# Designing a minibinder for a Nocardia recombinase domain protein

Our target is a resolvase/invertase-type recombinase catalytic domain-containing protein from Nocardia.

Here is the target sequence: MRQRPTAIGYLRRDVSGVSWEWHEVRIRGMARRFGYDLADTVAAGSGADRSLPRLLELVRGMDVDAVITPSLVHLGGELPDDLLRLCEINTFEPEATYAARTPVRWEGYR

And here is our starting binder: SLKEMIEITANTIEKLYEYRGMFIRINDELEEMGDYENAEIAQEIIYELAVAIHRSRKLLIKLVEEYRAQ

This is the structural model for those sequences.
Amino acid sequence: MRQRPTAIGYLRRDVSGVSWEWHEVRIRGMARRFGYDLADTVAAGSGADRSLPRLLELVRGMDVDAVITPSLVHLGGELPDDLLRLCEINTFEPEATYAARTPVRWEGYR
Amino acid sequence: SLKEMIEITANTIEKLYEYRGMFIRINDELEEMGDYENAEIAQEIIYELAVAIHRSRKLLIKLVEEYRAQ
């Protein structure tokens, strides 16, 4: 059975401001450019400081390969390590790709 | 050994990310030139690399789980 790599778009409308619809278009374009099927785009409302935990649950539940967001500001201004351990993160303002990290607790070869 | 396979798989995944990035750049340039026929080929390669990354990460996770279970 063929499995298509998937991405989830993520943006905060309060961060995107007047550009939020354009940001959705760019998310879809980046997913296509990077070879992903865009499963959903989550547009969090203002004051959604709990939206990162919900994004983590969604990524785990759907076995998502990538999150696409306009910038790290949408994710709280820093690269969230717990998300990056699950999937790739891509931004376009500026354009950057953060490769998914090795699974947690890779240590102790004995 | 499991340890060696984990290291090889992890290092290979890093290379796959690099190669996908190279073909994304090639696709971008071909589209800018209007060479959409060859851009389509680059897009197919990008897709295959994304699949390889996905599957390689699944293998890596399984190998790490086995190593920890020893």

Every structure and every verdict on binding here comes from computation, and none has been measured.

## Ile6Val/Arg20Gly

We begin on the binder's first helix. Ile6 rests against the target's Trp106, while Arg20 hydrogen-bonds to the target's Tyr36 and forms a salt bridge with its Glu88.

Relative to the starting design, Ile6Val/Arg20Gly sharply lowers predicted affinity, so the start remains our working design. No reliable bound arrangement emerges. Glycine removes a polar anchor and tends to destabilize helices, which makes it the likelier culprit, though we cannot separate the substitutions.

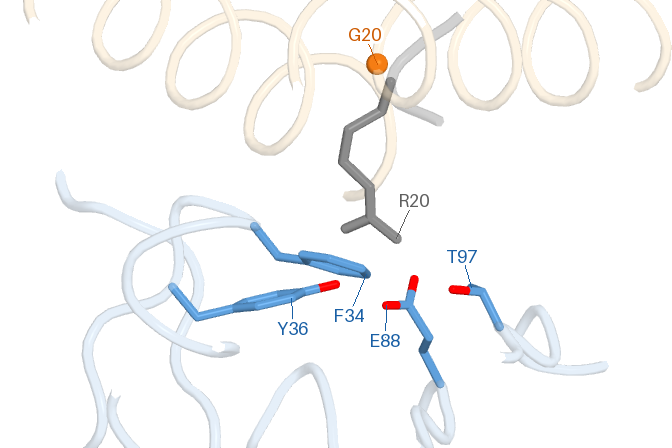
Arg20Gly near the target's Tyr36 and Glu88, with the old side chain gray, the new one orange and target residues blue. Dashes in these pictures mark polar contacts in a single prediction; the discussion ignores those that don't recur across predictions.

## Asp28Tyr/Arg57Glu

Asp28 pairs with the target's Arg33. On the second helix, Arg57 lies against the target's Ala100 and hydrogen-bonds to the backbone of its Arg101.

With both substitutions, the predicted hold on the target stays about the same, and we keep neither. Tyr28 leans on Arg33, while Glu57 only grazes Ala100 and Thr102. The original polar links appear dispensable.

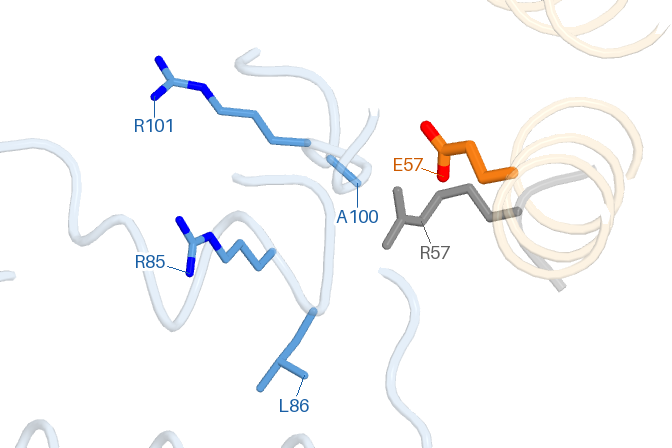
Arg57Glu beside the target's Ala100 and Arg101.

## Tyr17Gln/Ala50Val

Tyr17 sits against the target's Glu88 and Ala99, and Ala50 against its Pro5.

Tyr17Gln/Ala50Val leaves predicted binding essentially unchanged, and the working design stands. Gln17 merely brushes Ala99, but Val50 reaches the target's Tyr36 as well as Pro5. A loss and a gain may be cancelling.

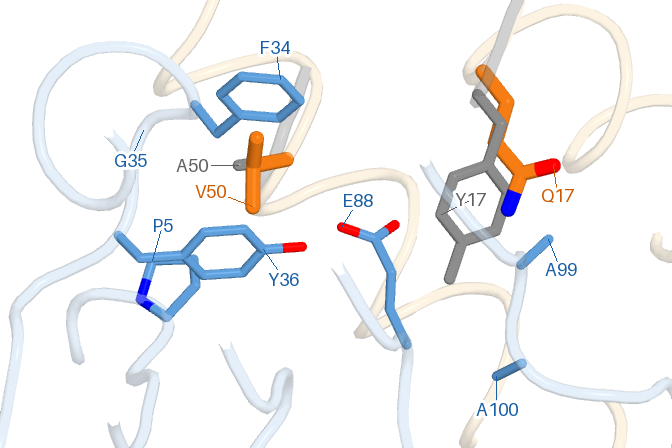
Ala50Val and Tyr17Gln, with the target's Pro5, Tyr36, Glu88 and Ala99.

## Lys58Glu/Leu60Pro

Lys58 forms a salt bridge with the target's Asp63, and Leu60 touches its Pro103.

With these substitutions in place, the binder roughly matches the working design in the prediction, and we leave them behind. Neither new residue keeps a stable contact. Even a helix-breaking proline passes, suggesting that this stretch contributes little.

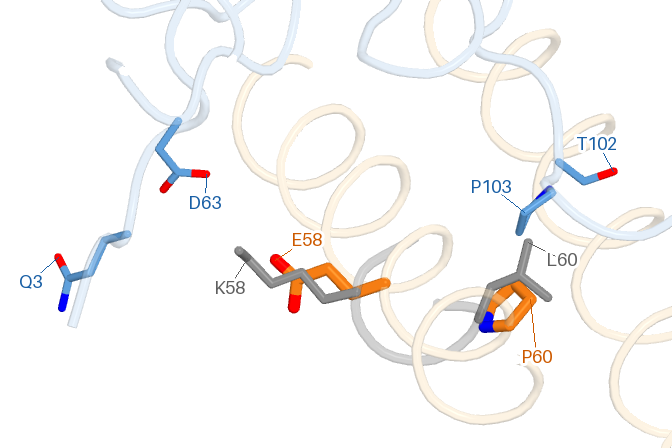
Leu60Pro and Lys58Glu opposite the target's Pro103 and Asp63.

## Ala50Thr

Now we change only Ala50, whose methyl group meets the target's Pro5.

The Ala50Thr substitution greatly boosts predicted affinity, giving us a new working design. Thr50 nestles against Pro5 and Tyr36 and hydrogen-bonds to the backbone of the target's Phe34. Nearby, the binder's His54 moves its hydrogen bond from the target's Asp65 to Tyr36. Valine is similar in shape and brought no gain in its pairing, so the hydroxyl probably makes the difference.

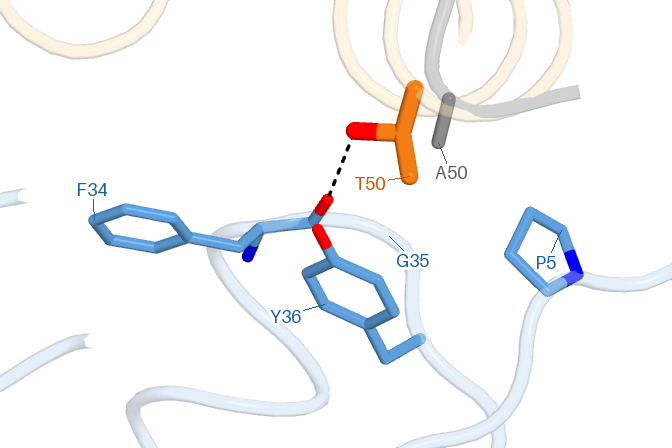
Ala50Thr among the target's Pro5, Phe34, Gly35 and Tyr36.

## Arg55Tyr

Arg55, on the second helix, only skims the target's Gln3.

Against the working design, Arg55Tyr keeps predicted affinity near baseline and is not adopted. The tyrosine finds no lasting partner, so this position probably lies outside the useful surface.

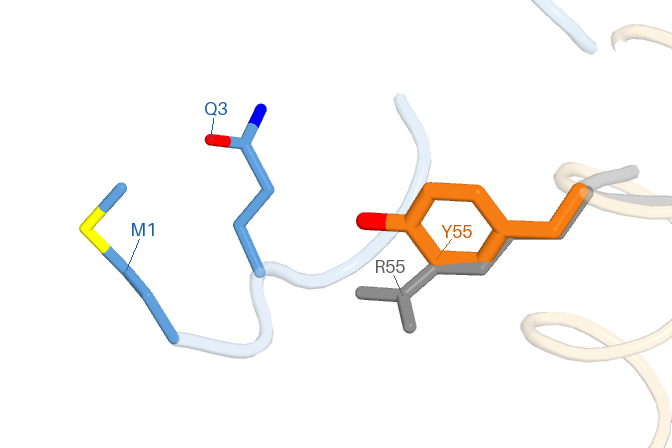
Arg55Tyr near the target's Met1 and Gln3.

## Tyr17Arg

Tyr17 now hydrogen-bonds to the target's Glu88 and lies across its Thr97 and Ala99.

Once Tyr17Arg is present, the predicted hold loosens, so tyrosine stays. Arg17 makes a salt bridge with Glu88 and still meets Ala99, but the Thr97 contact goes, as does a hydrogen bond from the binder's His54 to Glu88. Since glutamine was tolerated earlier, the trouble may be a long, charged side chain disturbing the network around Glu88.

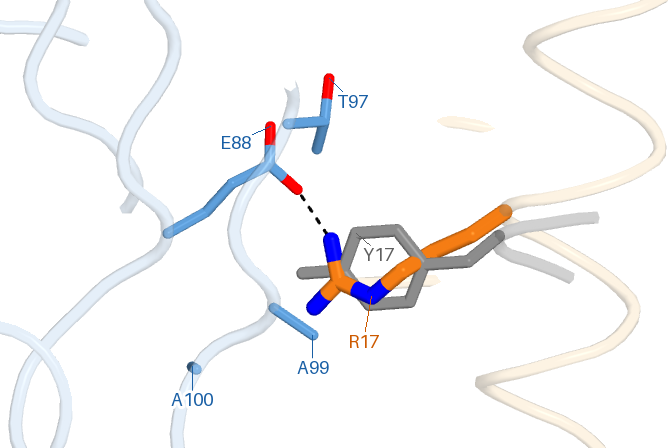
Tyr17Arg facing the target's Glu88, Thr97 and Ala99.

## Lys3Trp/Tyr47Asp

Lys3 touches the target's Trp106, while Tyr47 rests on its Arg4 and Gly35.

Lys3Trp/Tyr47Asp strengthens predicted binding, and both substitutions enter the working design. Trp3 has no consistent partner, but Asp47 forms a salt bridge with Arg4, and the binder's Gln43 gains a hydrogen bond to the backbone of the target's Arg33. An acid suits this arginine-rich region, though the pair alone cannot assign credit.

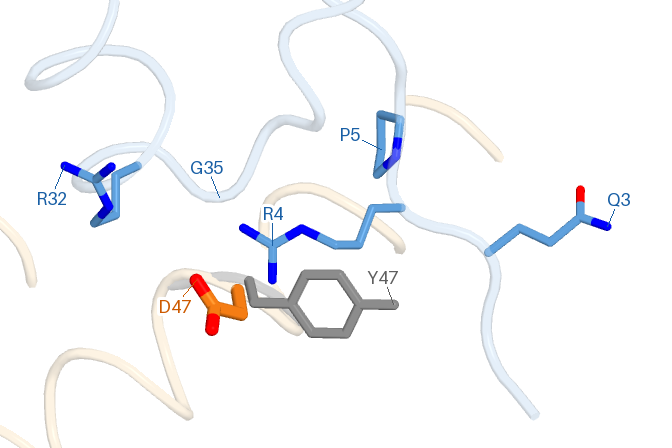
Tyr47Asp beside the target's Arg4, Arg32 and Gly35.

## Trp3Arg/His54Lys

Trp3 makes no regular contact. His54 touches the target's Pro5 and Asp65 and hydrogen-bonds to its Tyr36 and Glu88.

With Trp3Arg/His54Lys in place, the binder is predicted to perform about like the working design, which we retain. Arg3 meets the target's Tyr109. Lys54 trades the hydrogen bonds for a salt bridge to Asp65, while the binder's Lys58 loses its bridges to Asp63 and Asp65. The exchanges may balance out.

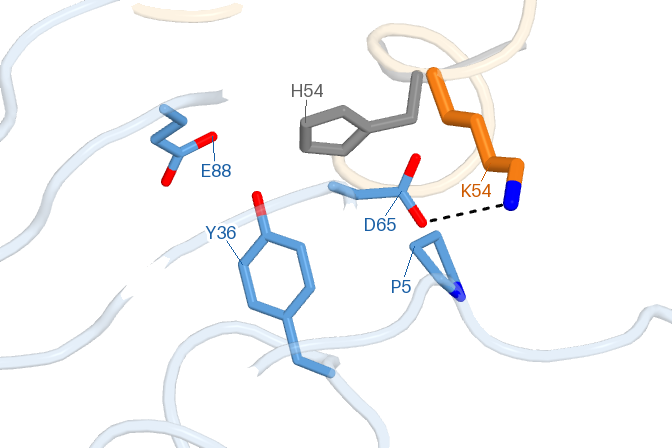
His54Lys among the target's Pro5, Tyr36, Asp65 and Glu88.

## Thr50Ile/Arg68Trp

Thr50 sits against the target's Pro5 and Tyr36, bonded to the Phe34 backbone. Arg68, near the binder's end, has no fixed partner.

This pair severely compromises predicted affinity, and we discard it. The model cannot place the binder with confidence. Isoleucine lacks the hydroxyl and is larger than anything else tried at position 50, so crowding is plausible, although Trp68 may share the blame.

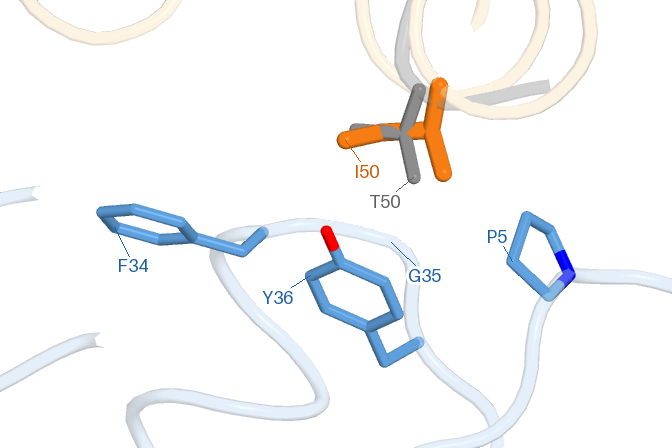
Thr50Ile beside the target's Pro5, Phe34 and Tyr36.

## Glu7Gly/Ile46Met

Glu7 has no persistent contact, and Ile46 presses against the target's Phe34.

Compared with the working design, Glu7Gly/Ile46Met lowers predicted affinity and is dropped. Met46 meets the target's Arg33 instead of Phe34, and Gly7 comes only faintly near its Trp106 and Tyr109. Either lost hydrophobic packing or a glycine-softened helix could be responsible.

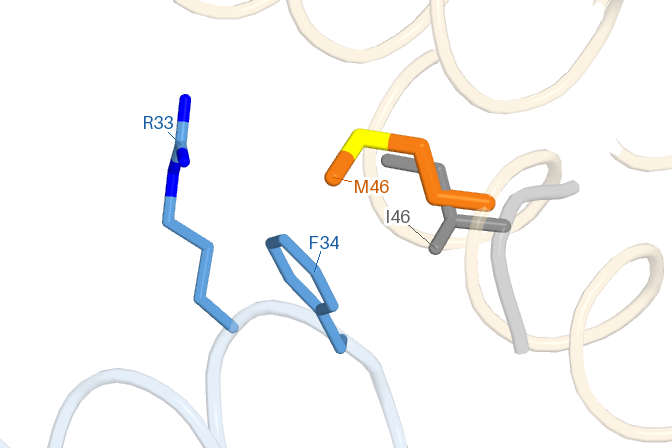
Ile46Met next to the target's Arg33 and Phe34.

## Glu48Asp/Val51Gln

Glu48 makes no dependable contact here, while Val51 touches the target's Pro5.

Given these substitutions, the predicted grip holds about steady, and the working design stays. Asp48 remains unpaired, and Gln51 hydrogen-bonds to the backbone of the target's Gln3, perhaps making up for the lost packing.

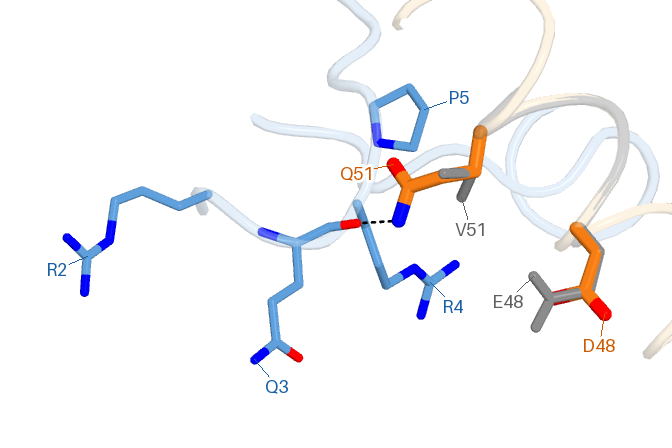
Val51Gln and Glu48Asp alongside the target's Arg2, Gln3, Arg4 and Pro5.

## Ile46Trp

We return to Ile46, the binder's hydrophobic contact with the target's Phe34.

Ile46Trp drastically weakens predicted binding, so we keep isoleucine. No trustworthy complex forms in the model. The indole ring is probably too bulky to let the helix settle against the target.

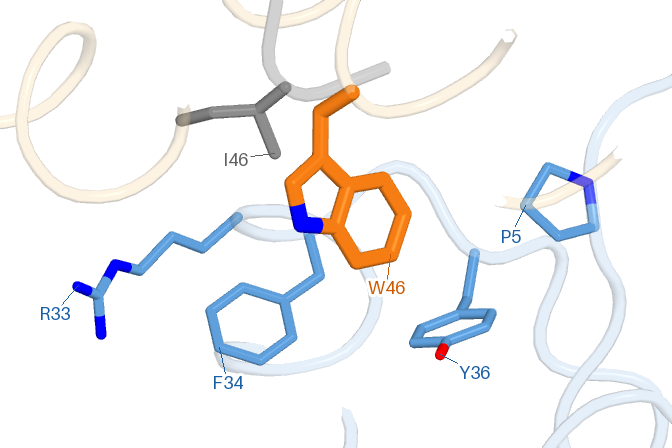
Ile46Trp near the target's Arg33, Phe34 and Tyr36.

## Trp3Arg/Arg68Glu

Trp3 and Arg68 lie at opposite ends of the binder's sequence, and neither regularly touches the target.

With Trp3Arg/Arg68Glu in place, the binder outperforms the working design in the prediction and replaces it. Arg3 lies against the target's Trp106, while Glu68 stays free. Arg3 brought no net gain alongside Lys54, so the contacts do not fully explain this. Glu68 might help through its charge, since the target is rich in arginine.

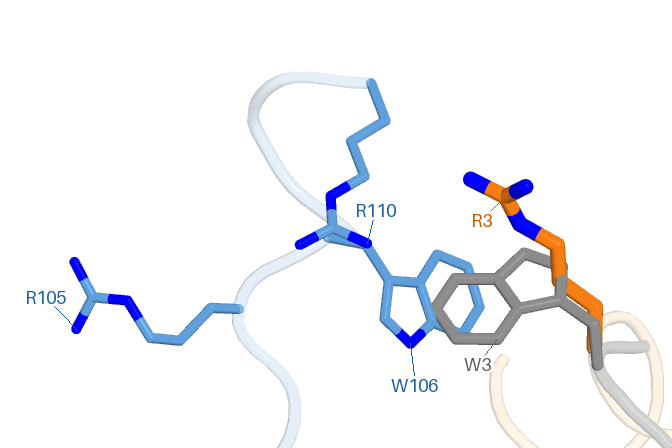
Trp3Arg near the target's Arg105, Trp106 and Arg110.

## Asp47Tyr/His54Arg

Asp47 pairs with the target's Arg4. His54 contacts its Pro5 and Asp65 and hydrogen-bonds to Tyr36 and Glu88.

The double substitution compromises predicted affinity, and we set it aside. Tyr47 rests on the target's Pro5 and Gly35, and Arg54 bridges to its Asp63 and Asp65. Those bridges apparently cannot repay the lost links to Arg4, Tyr36 and Glu88.

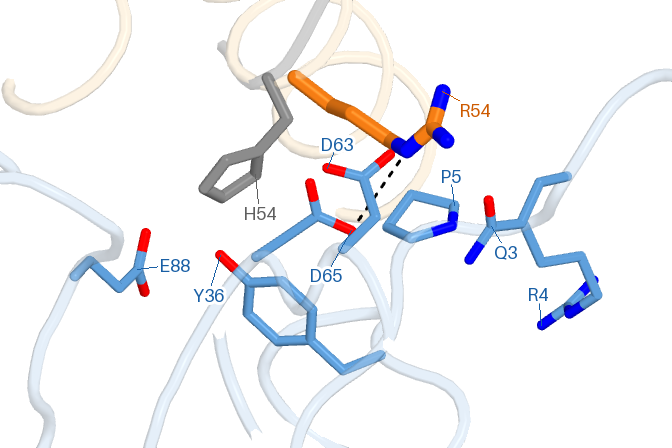
His54Arg with the target's Pro5, Tyr36, Asp63, Asp65 and Glu88.

## Asp47Tyr

Here we change only Asp47, the partner of the target's Arg4.

With the working design as baseline, Asp47Tyr lowers predicted affinity, so aspartate stays. Tyr47 hydrogen-bonds to the target's Arg2 and touches Arg4 and Gly35, yet the salt bridge disappears, along with the hydrogen bonds from the binder's Gln43 to the target's backbone. This isolates the value of Asp47, whose small size and charge probably both help.

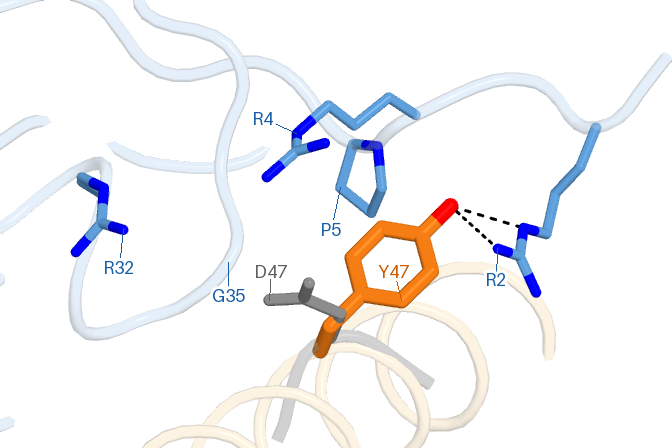
Asp47Tyr beside the target's Arg2, Arg4 and Gly35.

## His54Lys/Ile61Lys

His54 links the target's Pro5, Tyr36, Asp65 and Glu88, while Ile61 scarcely reaches its Pro103.

With both lysines present, the predicted hold is about the same, and we keep neither. Lys54 again touches Pro5 and bridges to Asp65, seemingly a fair exchange. Lys61 just brushes the target's Leu86 and Thr102.

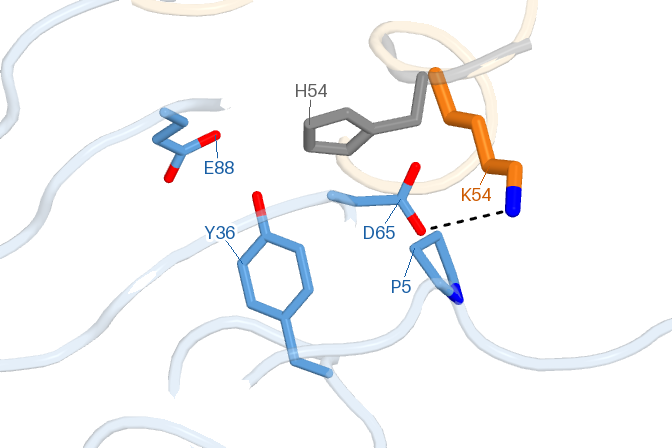
His54Lys facing the target's Pro5, Tyr36, Asp65 and Glu88.

## Glu7Leu/Gln43Glu

Glu7 now touches the target's Trp106. Gln43 hydrogen-bonds to the backbone of its Arg32 and Arg33.

Glu7Leu/Gln43Glu weakens predicted binding and is not carried forward. Leu7 meets Trp106 and Tyr109, and Glu43 gains a salt bridge with Arg32 but gives up the backbone bonds. Glutamine's amide can donate hydrogen bonds where a carboxylate cannot, which may explain the loss, though Leu7 is not cleared.

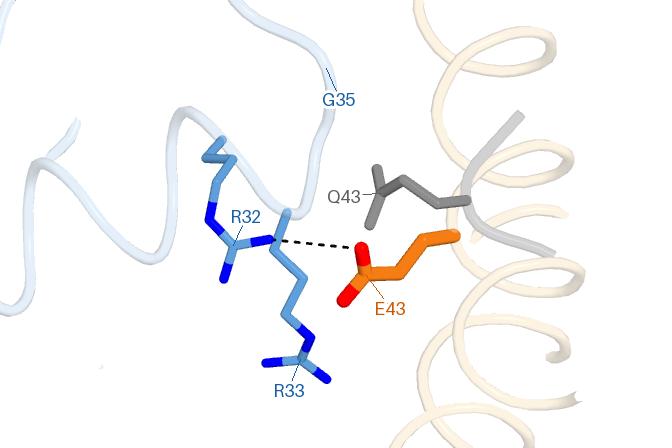
Gln43Glu beside the target's Arg32, Arg33 and Gly35.

## Ile46Val/His54Lys

Ile46 meets the target's Phe34, and His54 holds its hydrogen bonds to Tyr36 and Glu88.

With Ile46Val/His54Lys in place, the binder is predicted to roughly match the working design, which stays. Val46 preserves the Phe34 contact, and Lys54 pairs with the target's Asp65. A compact, branched side chain seems sufficient at position 46.

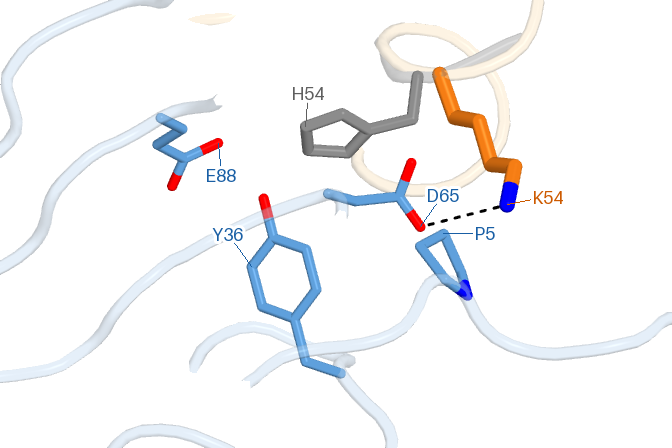
His54Lys surrounded by the target's Pro5, Tyr36, Asp65 and Glu88.

## What the target wants from a binder

Our best design differs from the start by Lys3Arg/Tyr47Asp/Ala50Thr/Arg68Glu. It has a confidently modelled interface and is predicted to bind far better.

Here is its sequence: SLREMIEITANTIEKLYEYRGMFIRINDELEEMGDYENAEIAQEIIDELTVAIHRSRKLLIKLVEEYEAQ

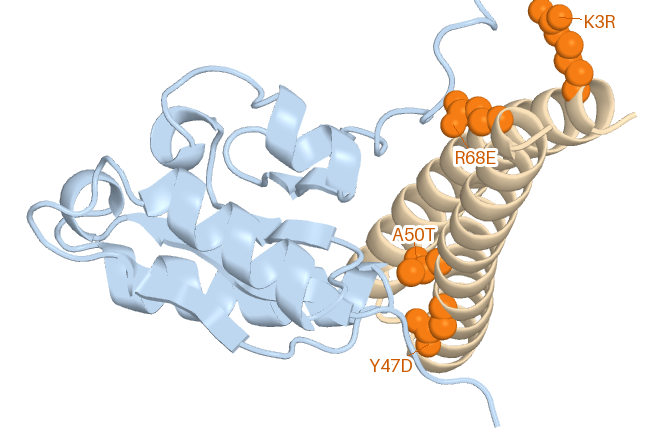
The final complex, with the target pale blue, the binder pale orange and side chains that differ from the start as orange spheres.

The predictions favor a snug fit of the binder's second helix against the target's Pro5, Phe34 and Tyr36. They call for threonine at 50, whose hydroxyl reaches the backbone, and isoleucine or valine at 46. Beside these, they favor aspartate at 47 for the target's Arg4 and, less certainly, glutamine at 43 for the backbone of its Arg32 and Arg33. Position 54 accepts histidine or lysine.

On the first helix, the predictions support keeping Tyr17 and probably Arg20, both facing the target's Glu88. Arg3, against the target's Trp106, and Glu68 are favored as a pair. Binder positions 28, 55, 57, 58, 60 and 61 look forgiving.

The predictions argue against bulk at 46 and probably 50, tyrosine at 47, arginine at 17 and, tentatively, glycine in the first helix. On this target, a new salt bridge is not expected to be enough when it displaces well-placed hydrogen bonds.